# Mutating an antibody Fv against a bacterial BolA-like protein

The target was a bacterial BolA-like protein: MKIMPLKPDILKEMILQAFPDAEVEIIDTVGDNNHYEVKIISSKFKGIGMIAQHRLVYDALNSHLKSGELHAISLKTKAKE

The starting Fv, numbered sequentially along each chain, was: VH: QVQLKQSGPGLVQPSQSLSITCTVSGFSLSSHAIHWVRQSPGKGLEWLGVIWAEGETEYNTPFTSRLSINKDNSKSQVFFKMNSLQSNDTAIYYCARNEGDILTYILYWGQGTLVTVSA VL: DILLTQSPVILSVSPGERVSFSCRASQSIGTNLHWYQQRTNGSPRLLIKYASVLESGIPSRFSGSGSGTDFTLSINSVESEDIADYYCQQLGNNSLTFGAGTKLELK

Backbone model:
Amino acid sequence: MKIMPLKPDILKEMILQAFPDAEVEIIDTVGDNNHYEVKIISSKFKGIGMIAQHRLVYDALNSHLKSGELHAISLKTKAKE
Amino acid sequence: QVQLKQSGPGLVQPSQSLSITCTVSGFSLSSHAIHWVRQSPGKGLEWLGVIWAEGETEYNTPFTSRLSINKDNSKSQVFFKMNSLQSNDTAIYYCARNEGDILTYILYWGQGTLVTVSA
Amino acid sequence: DILLTQSPVILSVSPGERVSFSCRASQSIGTNLHWYQQRTNGSPRLLIKYASVLESGIPSRFSGSGSGTDFTLSINSVESEDIADYYCQQLGNNSLTFGAGTKLELK
Repeated sequence: MKIMPLKPDILKEMILQAFPDAEVEIIDTVGDNNHYEVKIISSKFKGIGMIAQHRLVYDALNSHLKSGELHAISLKTKAKE
Repeated sequence: QVQLKQSGPGLVQPSQSLSITCTVSGFSLSSHAIHWVRQSPGKGLEWLGVIWAEGETEYNTPFTSRLSINKDNSKSQVFFKMNSLQSNDTAIYYCARNEGDILTYILYWGQGTLVTVSA
Repeated sequence: DILLTQSPVILSVSPGERVSFSCRASQSIGTNLHWYQQRTNGSPRLLIKYASVLESGIPSRFSGSGSGTDFTLSINSVESEDIADYYCQQLGNNSLTFGAGTKLELK
């Protein structure tokens, strides 16, 4: 069964629910609503390593990662100053 | 077709350094992270560290002082170096890649490099 | 960090039997738990992702279930090629974390 891609504005809303202060940039790298570069700058990333930062994002997106809606993302995280 | 092929030594004397080269194909190191994991009888599968697509590294806490991971994107090679090996460092060392940039699981594994540190 | 405890250490079965592997997390991890097979002299092979999603190319006799802290991998009819070690894995706070493994052997 074909999995419907998650639209960028819905993905951004989900990220902002978990990271209310975040600066979020989502780029559809191939124009197919399926391959995204996701950049997140948030104060929740302060004082923790990149593995931990990515874990926080994956926890917030878990159901969509499990379903395959977000199987092809490139995640970049940065602590907000 | 994604492949990770490893080189490196089989036998190391105590206090010596270990160097392993992981040569990748079917993808670009500029777009994917590469993990290193070892497997030993005493501690099983143990994550050692990662080199990110942008070249930054992160190491598991016990290895921070003696582990160095570097890469050459143009040669599709990742270089693993660990200093001051002791007998409990005897293990199979793997380079590995996630399915994409999502770190939750590992999909592609190198063939492993058996490293024996003489007692 | 989060600990994964696998049990039992060894499972001894005959071909055709159903077998189940247990993995328990020291705190809730949702469904962020993955299973690997490793045959003698082989590299780990991803079987199940996100507790229950079968990886492409993995036989349908394998299945996974669970959420939170208690997870199960099952083989509904063991074949001789399934003789291997089985590991659970999750993304911890500072590292990827693996269980100690369960050995499946023929008896």

All structures and binding effects here are model predictions, and experiments might show otherwise.

## The loops around the target's Ile51 and Lys66

Heavy-chain E58D and T104V with light-chain G92V: a far worse binder, by prediction. In the parent sequence, heavy-chain Glu58 hydrogen-bonded to the backbone of the target's Met50 and Ile51, heavy-chain Thr104 leaned on target Tyr58, and light-chain Gly92 grazed target Ile51 and Arg55. The candidate could not be placed reliably on the target. A shortened acid or crowding at the glycine could have been responsible, but the mutations could not be separated.

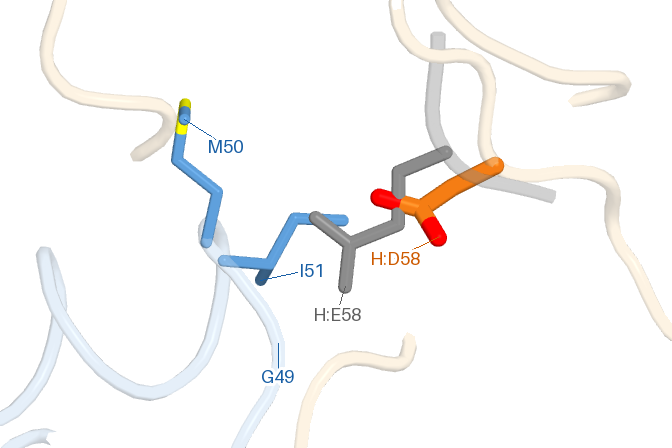
Heavy-chain E58D beside target Gly49, Met50 and Ile51, with the old side chain gray, the new one orange and the target's residues blue. In every panel, a dashed line is a polar contact in that particular model; a bond that most other predictions lack is treated as absent in the text.

Light-chain S52D with N94S was probably indistinguishable from the parent sequence in predicted binding. At CDR-L2 position 52, a hydrogen bond to target Lys66 became a salt bridge, while residue 94 still only brushed target Ile51. An exposed ion pair often gains little, since both charges must shed water.

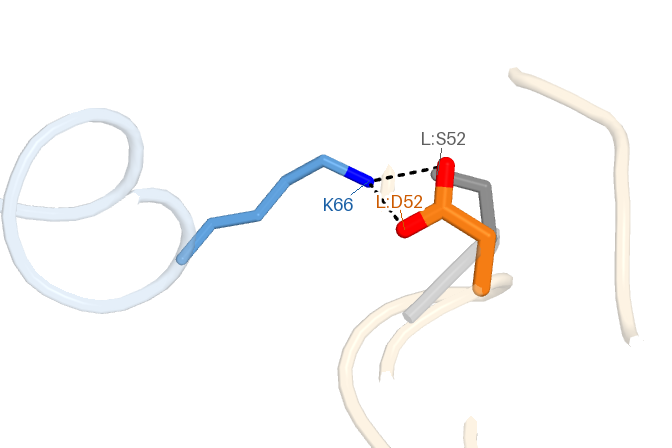
Light-chain S52D beside target Lys66.

Predicted binding rose given heavy-chain L103I and light-chain S52D, and this candidate became the parent sequence. In CDR-H3, Ile103 kept the leucine's contacts with target His54 and Tyr58, including a backbone hydrogen bond to the tyrosine, and also reached target Ile51. Light-chain Asp52 again paired with target Lys66. Since S52D had just appeared in a neutral candidate, the isoleucine's fit against the helix was the likelier source of the gain.

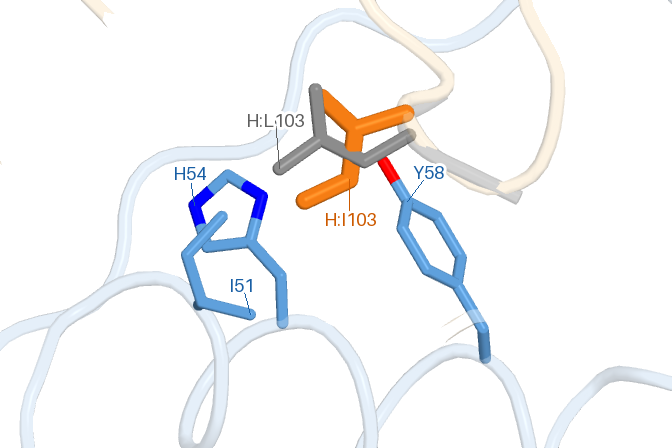
Heavy-chain L103I with target Ile51, His54 and Tyr58.

The light-chain N94Y variant seemed, in the model, to bind about as strongly as the parent sequence and was set aside. The ring made no more of target Ile51 than the asparagine had, and a new hydrogen bond from light-chain Gln90 to target Arg55 brought no evident benefit. This CDR-L3 position appeared peripheral.

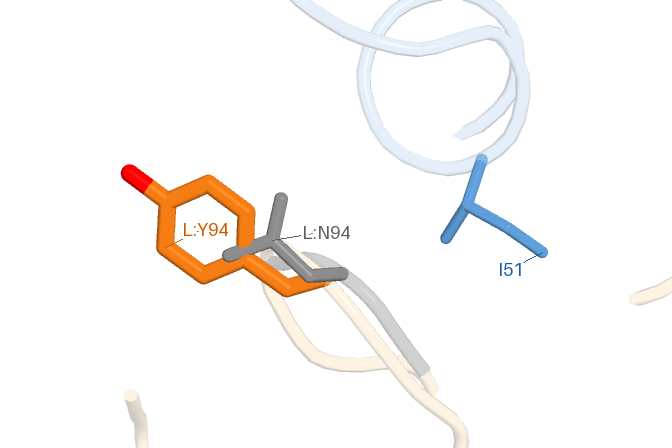
Light-chain N94Y near target Ile51.

## The target's Arg55 and Tyr58 and the neighboring strand

Engineered into the parent sequence, light-chain N32Y, V53L and G92L greatly loosened predicted binding, leaving no trustworthy model of the complex. Asn32 had hydrogen-bonded to target Asp59 and Asn62, Val53 had rested against target Lys66, and Gly92 had skimmed target Ile51 and Arg55. Every replacement was larger, so crowding was plausible. The first candidate had also enlarged Gly92, which made that position a suspect without isolating it.

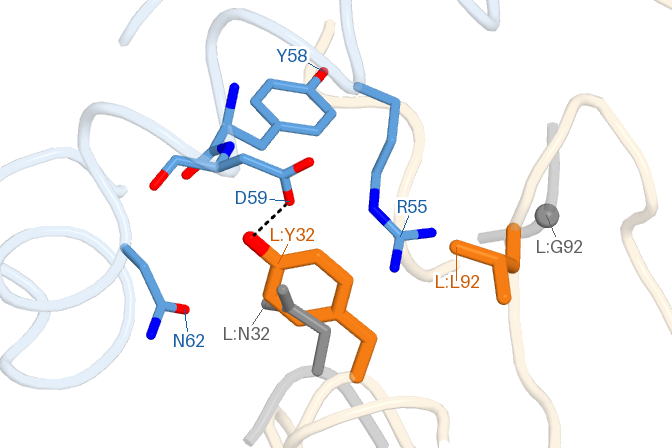
Light-chain N32Y and G92L with target Arg55, Tyr58, Asp59 and Asn62.

Heavy-chain D101S and I102F with light-chain L91D: a much weaker predicted binder. Heavy-chain Ser101 exchanged hydrogen bonds with target Tyr58 and Ser74 for bonds to the backbone of Ile73 and Leu75, and Phe102 extended its reach to target Leu65 and Leu75. Light-chain Asp91 formed a salt bridge with target Arg55 but gave up the leucine's contact with Ile51. Meanwhile heavy-chain Ile103 came away from target His54 and Tyr58, and light-chain Thr31 lost its bond to target Asn62. The new contacts apparently could not repay the lost nonpolar packing along the helix.

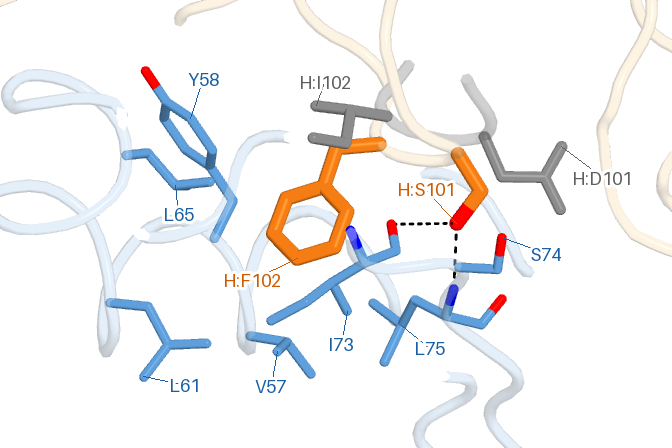
Heavy-chain I102F and D101S among target Tyr58, Leu65, Ile73, Ser74 and Leu75.

Light-chain D52S with N93T probably matched the parent sequence in computed binding and was not kept. The salt bridge from position 52 to target Lys66 disappeared, as did the hydrogen bond from Asn93 to target Arg55, while light-chain Leu91 picked up target Tyr58. Neither polar link looked essential, which again favored heavy-chain Ile103 as the source of the earlier gain.

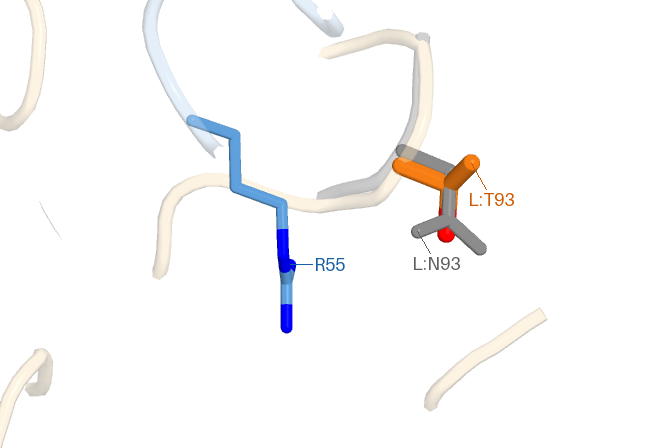
Light-chain N93T beside target Arg55.

Given heavy-chain W52F and E58D with light-chain G92S, modelled binding dropped. In CDR-H2, the smaller ring of Phe52 no longer reached target Ile51, and the shorter Asp58 lost target Gly49 and Met50. Light-chain Ser92 made only glancing contact, and its neighbor Leu91 also left Ile51. Hydrogen bonds from heavy-chain Ile103 and light-chain Thr31 vanished, and heavy-chain Glu54 neared the like charge of target Glu37. Thinner coverage of the start of the helix was a reasonable explanation, though no single mutation could be blamed.

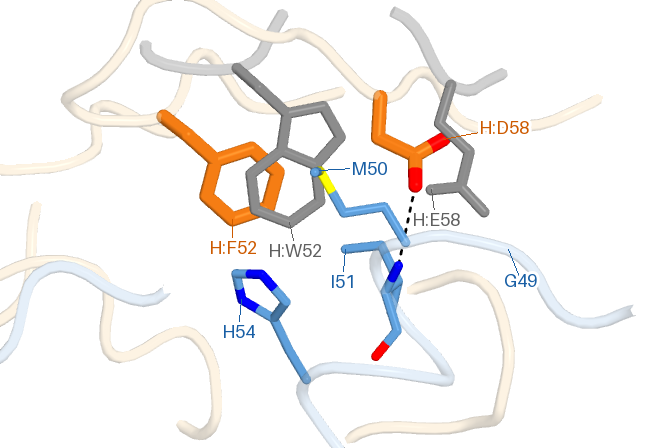
Heavy-chain E58D and W52F with target Gly49, Met50, Ile51 and His54.

The heavy-chain I102L variant appeared to bind about as strongly as the parent sequence in the prediction, and the isoleucine stayed. Leucine retained target Tyr58 and Ile73 and added Leu65. Light-chain Leu91 gained target Tyr58, but heavy-chain Asp101 lost its backbone hydrogen bond to that residue, so the changes may have cancelled.

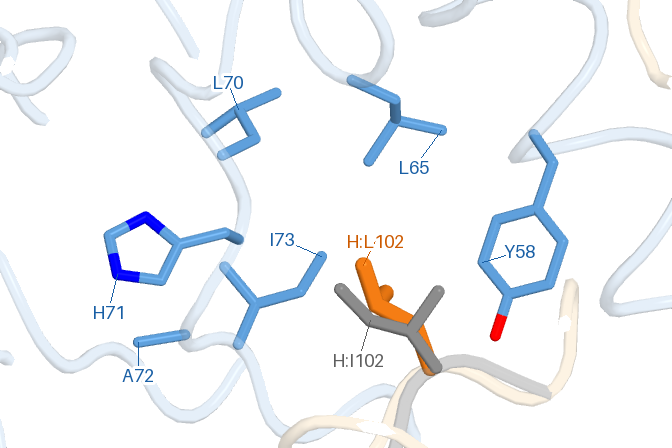
Heavy-chain I102L among target Tyr58, Leu65 and Ile73.

## The target's Asn62 and Lys66

Introduced alone, light-chain N32S tightened predicted binding and was carried forward. This CDR-L1 serine kept the hydrogen bond to target Asn62 and gave up the one to Asp59. Light-chain Leu91 settled against target Tyr58, but it had done so in neutral candidates too, so the contacts did not explain the gain. A smaller side chain may simply have fitted the helix more comfortably.

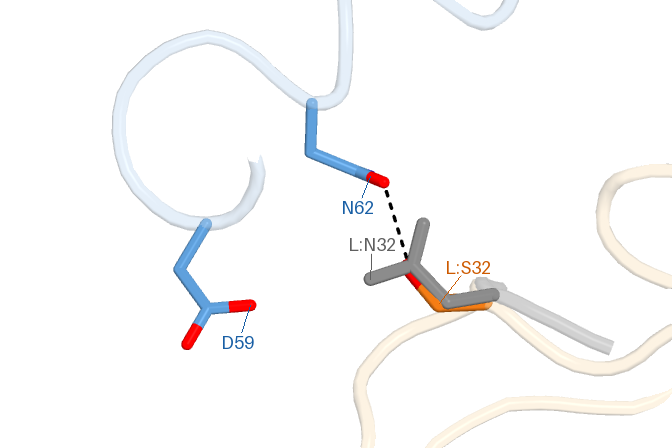
Light-chain N32S beside target Asp59 and Asn62.

Heavy-chain I103L with light-chain Y50F and L91V: a poorer binder in the model. Heavy-chain Leu103 touched target Ile51 but lost Tyr58, which heavy-chain Ile102 also left as the loop gained contacts along the target's strand. Light-chain Phe50 reached target Tyr58 but lost the hydrogen bond to Lys66. Light-chain Val91 kept its backbone bond to target Arg55 yet no longer nestled against Ile51, Arg55 or Tyr58. Once more, weaker predicted binding accompanied poorer packing on the helix.

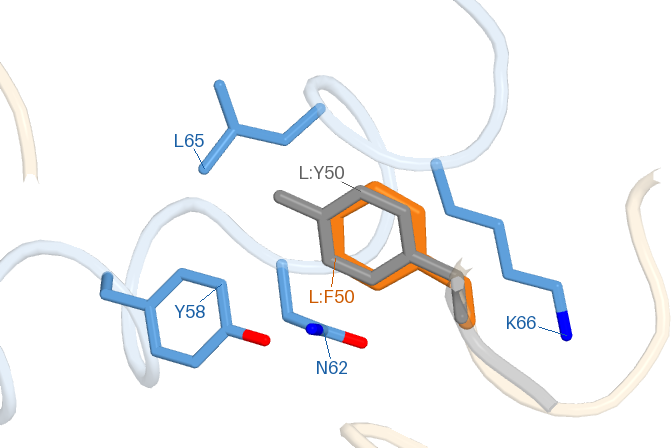
Light-chain Y50F with target Tyr58, Asn62, Leu65 and Lys66.

## CDR-H2 and the flanks of the site

Heavy-chain W52R with light-chain D52E was probably looser than the parent sequence, as computed. The arginine abandoned the surface of target Met50, Ile51 and His54 to hydrogen-bond with the backbone of Leu75, and heavy-chain Glu56 and Glu58 lost contacts around target Gly49 and Met50. Light-chain Glu52 preserved the salt bridge to target Lys66, so losing the broad indole ring was the more likely cause.

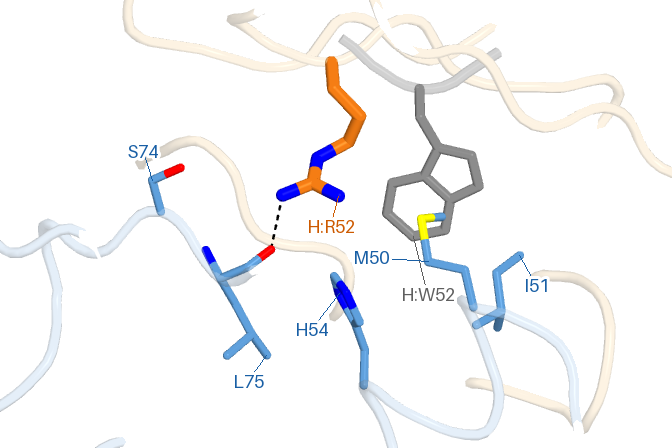
Heavy-chain W52R with target Met50, Ile51, His54 and Leu75.

With heavy-chain V50F, I102N and T104Q, predicted binding rose, and the candidate became the parent sequence. Phe50 pressed against target Ile51, which valine had hardly reached, while heavy-chain Trp52 relinquished that contact. Asn102 withdrew from target Leu65 and Ile73 and only grazed Tyr58, whereas Gln104 stayed against that tyrosine. Light-chain Asn93 gained a main-chain hydrogen bond with target Ala52. Better filling around Ile51 was an attractive explanation, but the mutations shared the credit.

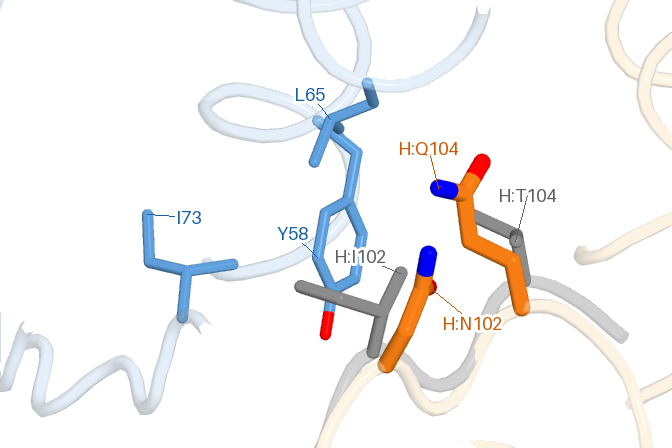
Heavy-chain I102N and T104Q with target Tyr58, Leu65 and Ile73.

The variant with heavy-chain F50V and W52F and light-chain N94Y seemed, by prediction, to bind less strongly than the parent sequence. Val50 fell short of target Ile51, and Phe52 held Met50 but lost His54. Heavy-chain Glu56 and Glu58 recovered contacts around target Gly49 and Met50, evidently without compensating. Light-chain Tyr94 remained marginal and had been neutral alone, which pointed to the smaller heavy-chain side chains.

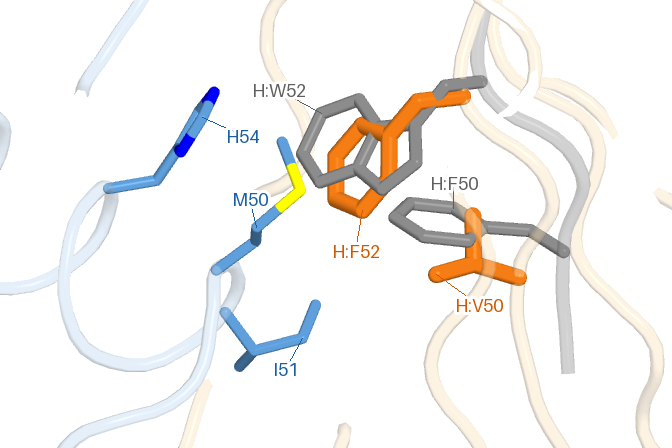
Heavy-chain W52F and F50V with target Met50, Ile51 and His54.

Built into the parent sequence, heavy-chain E54Q and light-chain Y50G sharply loosened predicted binding. Glutamine forfeited the salt bridge to target Lys76, while glycine removed the ring lying against target Leu65 and Lys66, along with the hydrogen bond to the lysine. Either loss, or both, could have caused the fall.

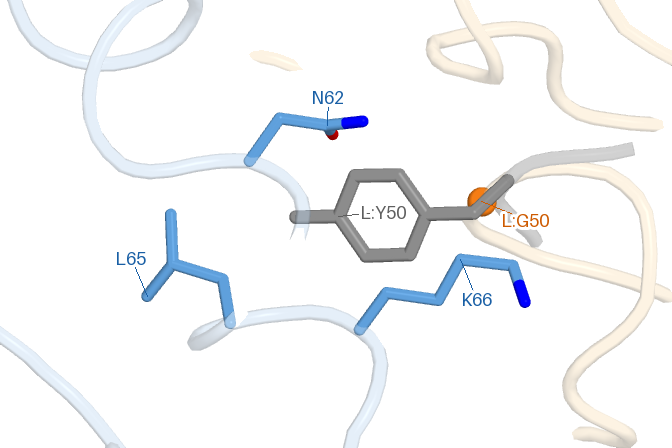
Light-chain Y50G with target Asn62, Leu65 and Lys66.

## What the predictions favor

The best design carried heavy-chain V50F, I102N, L103I and T104Q with light-chain N32S and S52D. It was predicted to bind far better than the start, with a confidently modelled interface.

Its sequence was: VH: QVQLKQSGPGLVQPSQSLSITCTVSGFSLSSHAIHWVRQSPGKGLEWLGFIWAEGETEYNTPFTSRLSINKDNSKSQVFFKMNSLQSNDTAIYYCARNEGDNIQYILYWGQGTLVTVSA VL: DILLTQSPVILSVSPGERVSFSCRASQSIGTSLHWYQQRTNGSPRLLIKYADVLESGIPSRFSGSGSGTDFTLSINSVESEDIADYYCQQLGNNSLTFGAGTKLELK

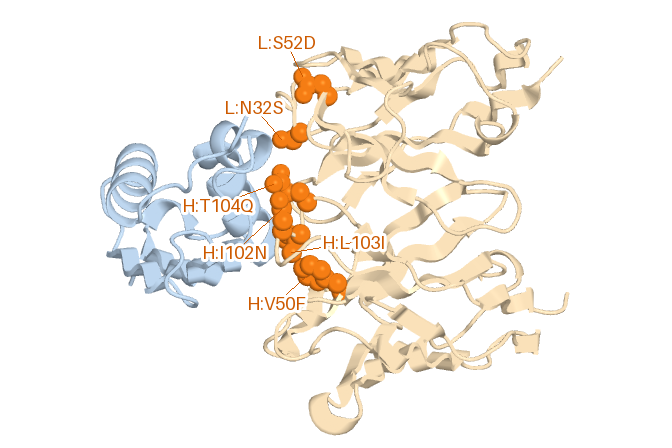
The whole final complex, with the target pale blue, the binder pale orange and side chains that differ from the start as orange spheres.

The predictions favored close nonpolar coverage of the target's helical face at Met50, Ile51, His54 and Tyr58. That came from aromatic rings at heavy-chain positions 47, 50 and 52, isoleucine at heavy-chain 103 and leucine at light-chain 91. On the flanks, the best design kept light-chain Tyr50 against target Leu65 and Lys66, heavy-chain Glu54 paired with target Lys76, and heavy-chain Asp101 bonded to target Tyr58 and Ser74. A small polar residue at light-chain 32 was the only gain isolated by a single mutation. Light-chain 52 and 94 were permissive, and heavy-chain 102 did not need to be hydrophobic.

The predictions disfavored candidates that replaced heavy-chain Trp52, shortened heavy-chain Glu58, or altered light-chain Tyr50, Leu91 or Gly92, although each of those changes came with other mutations. Above all, they argued against trading packing on the helix for a new salt bridge or hydrogen bond.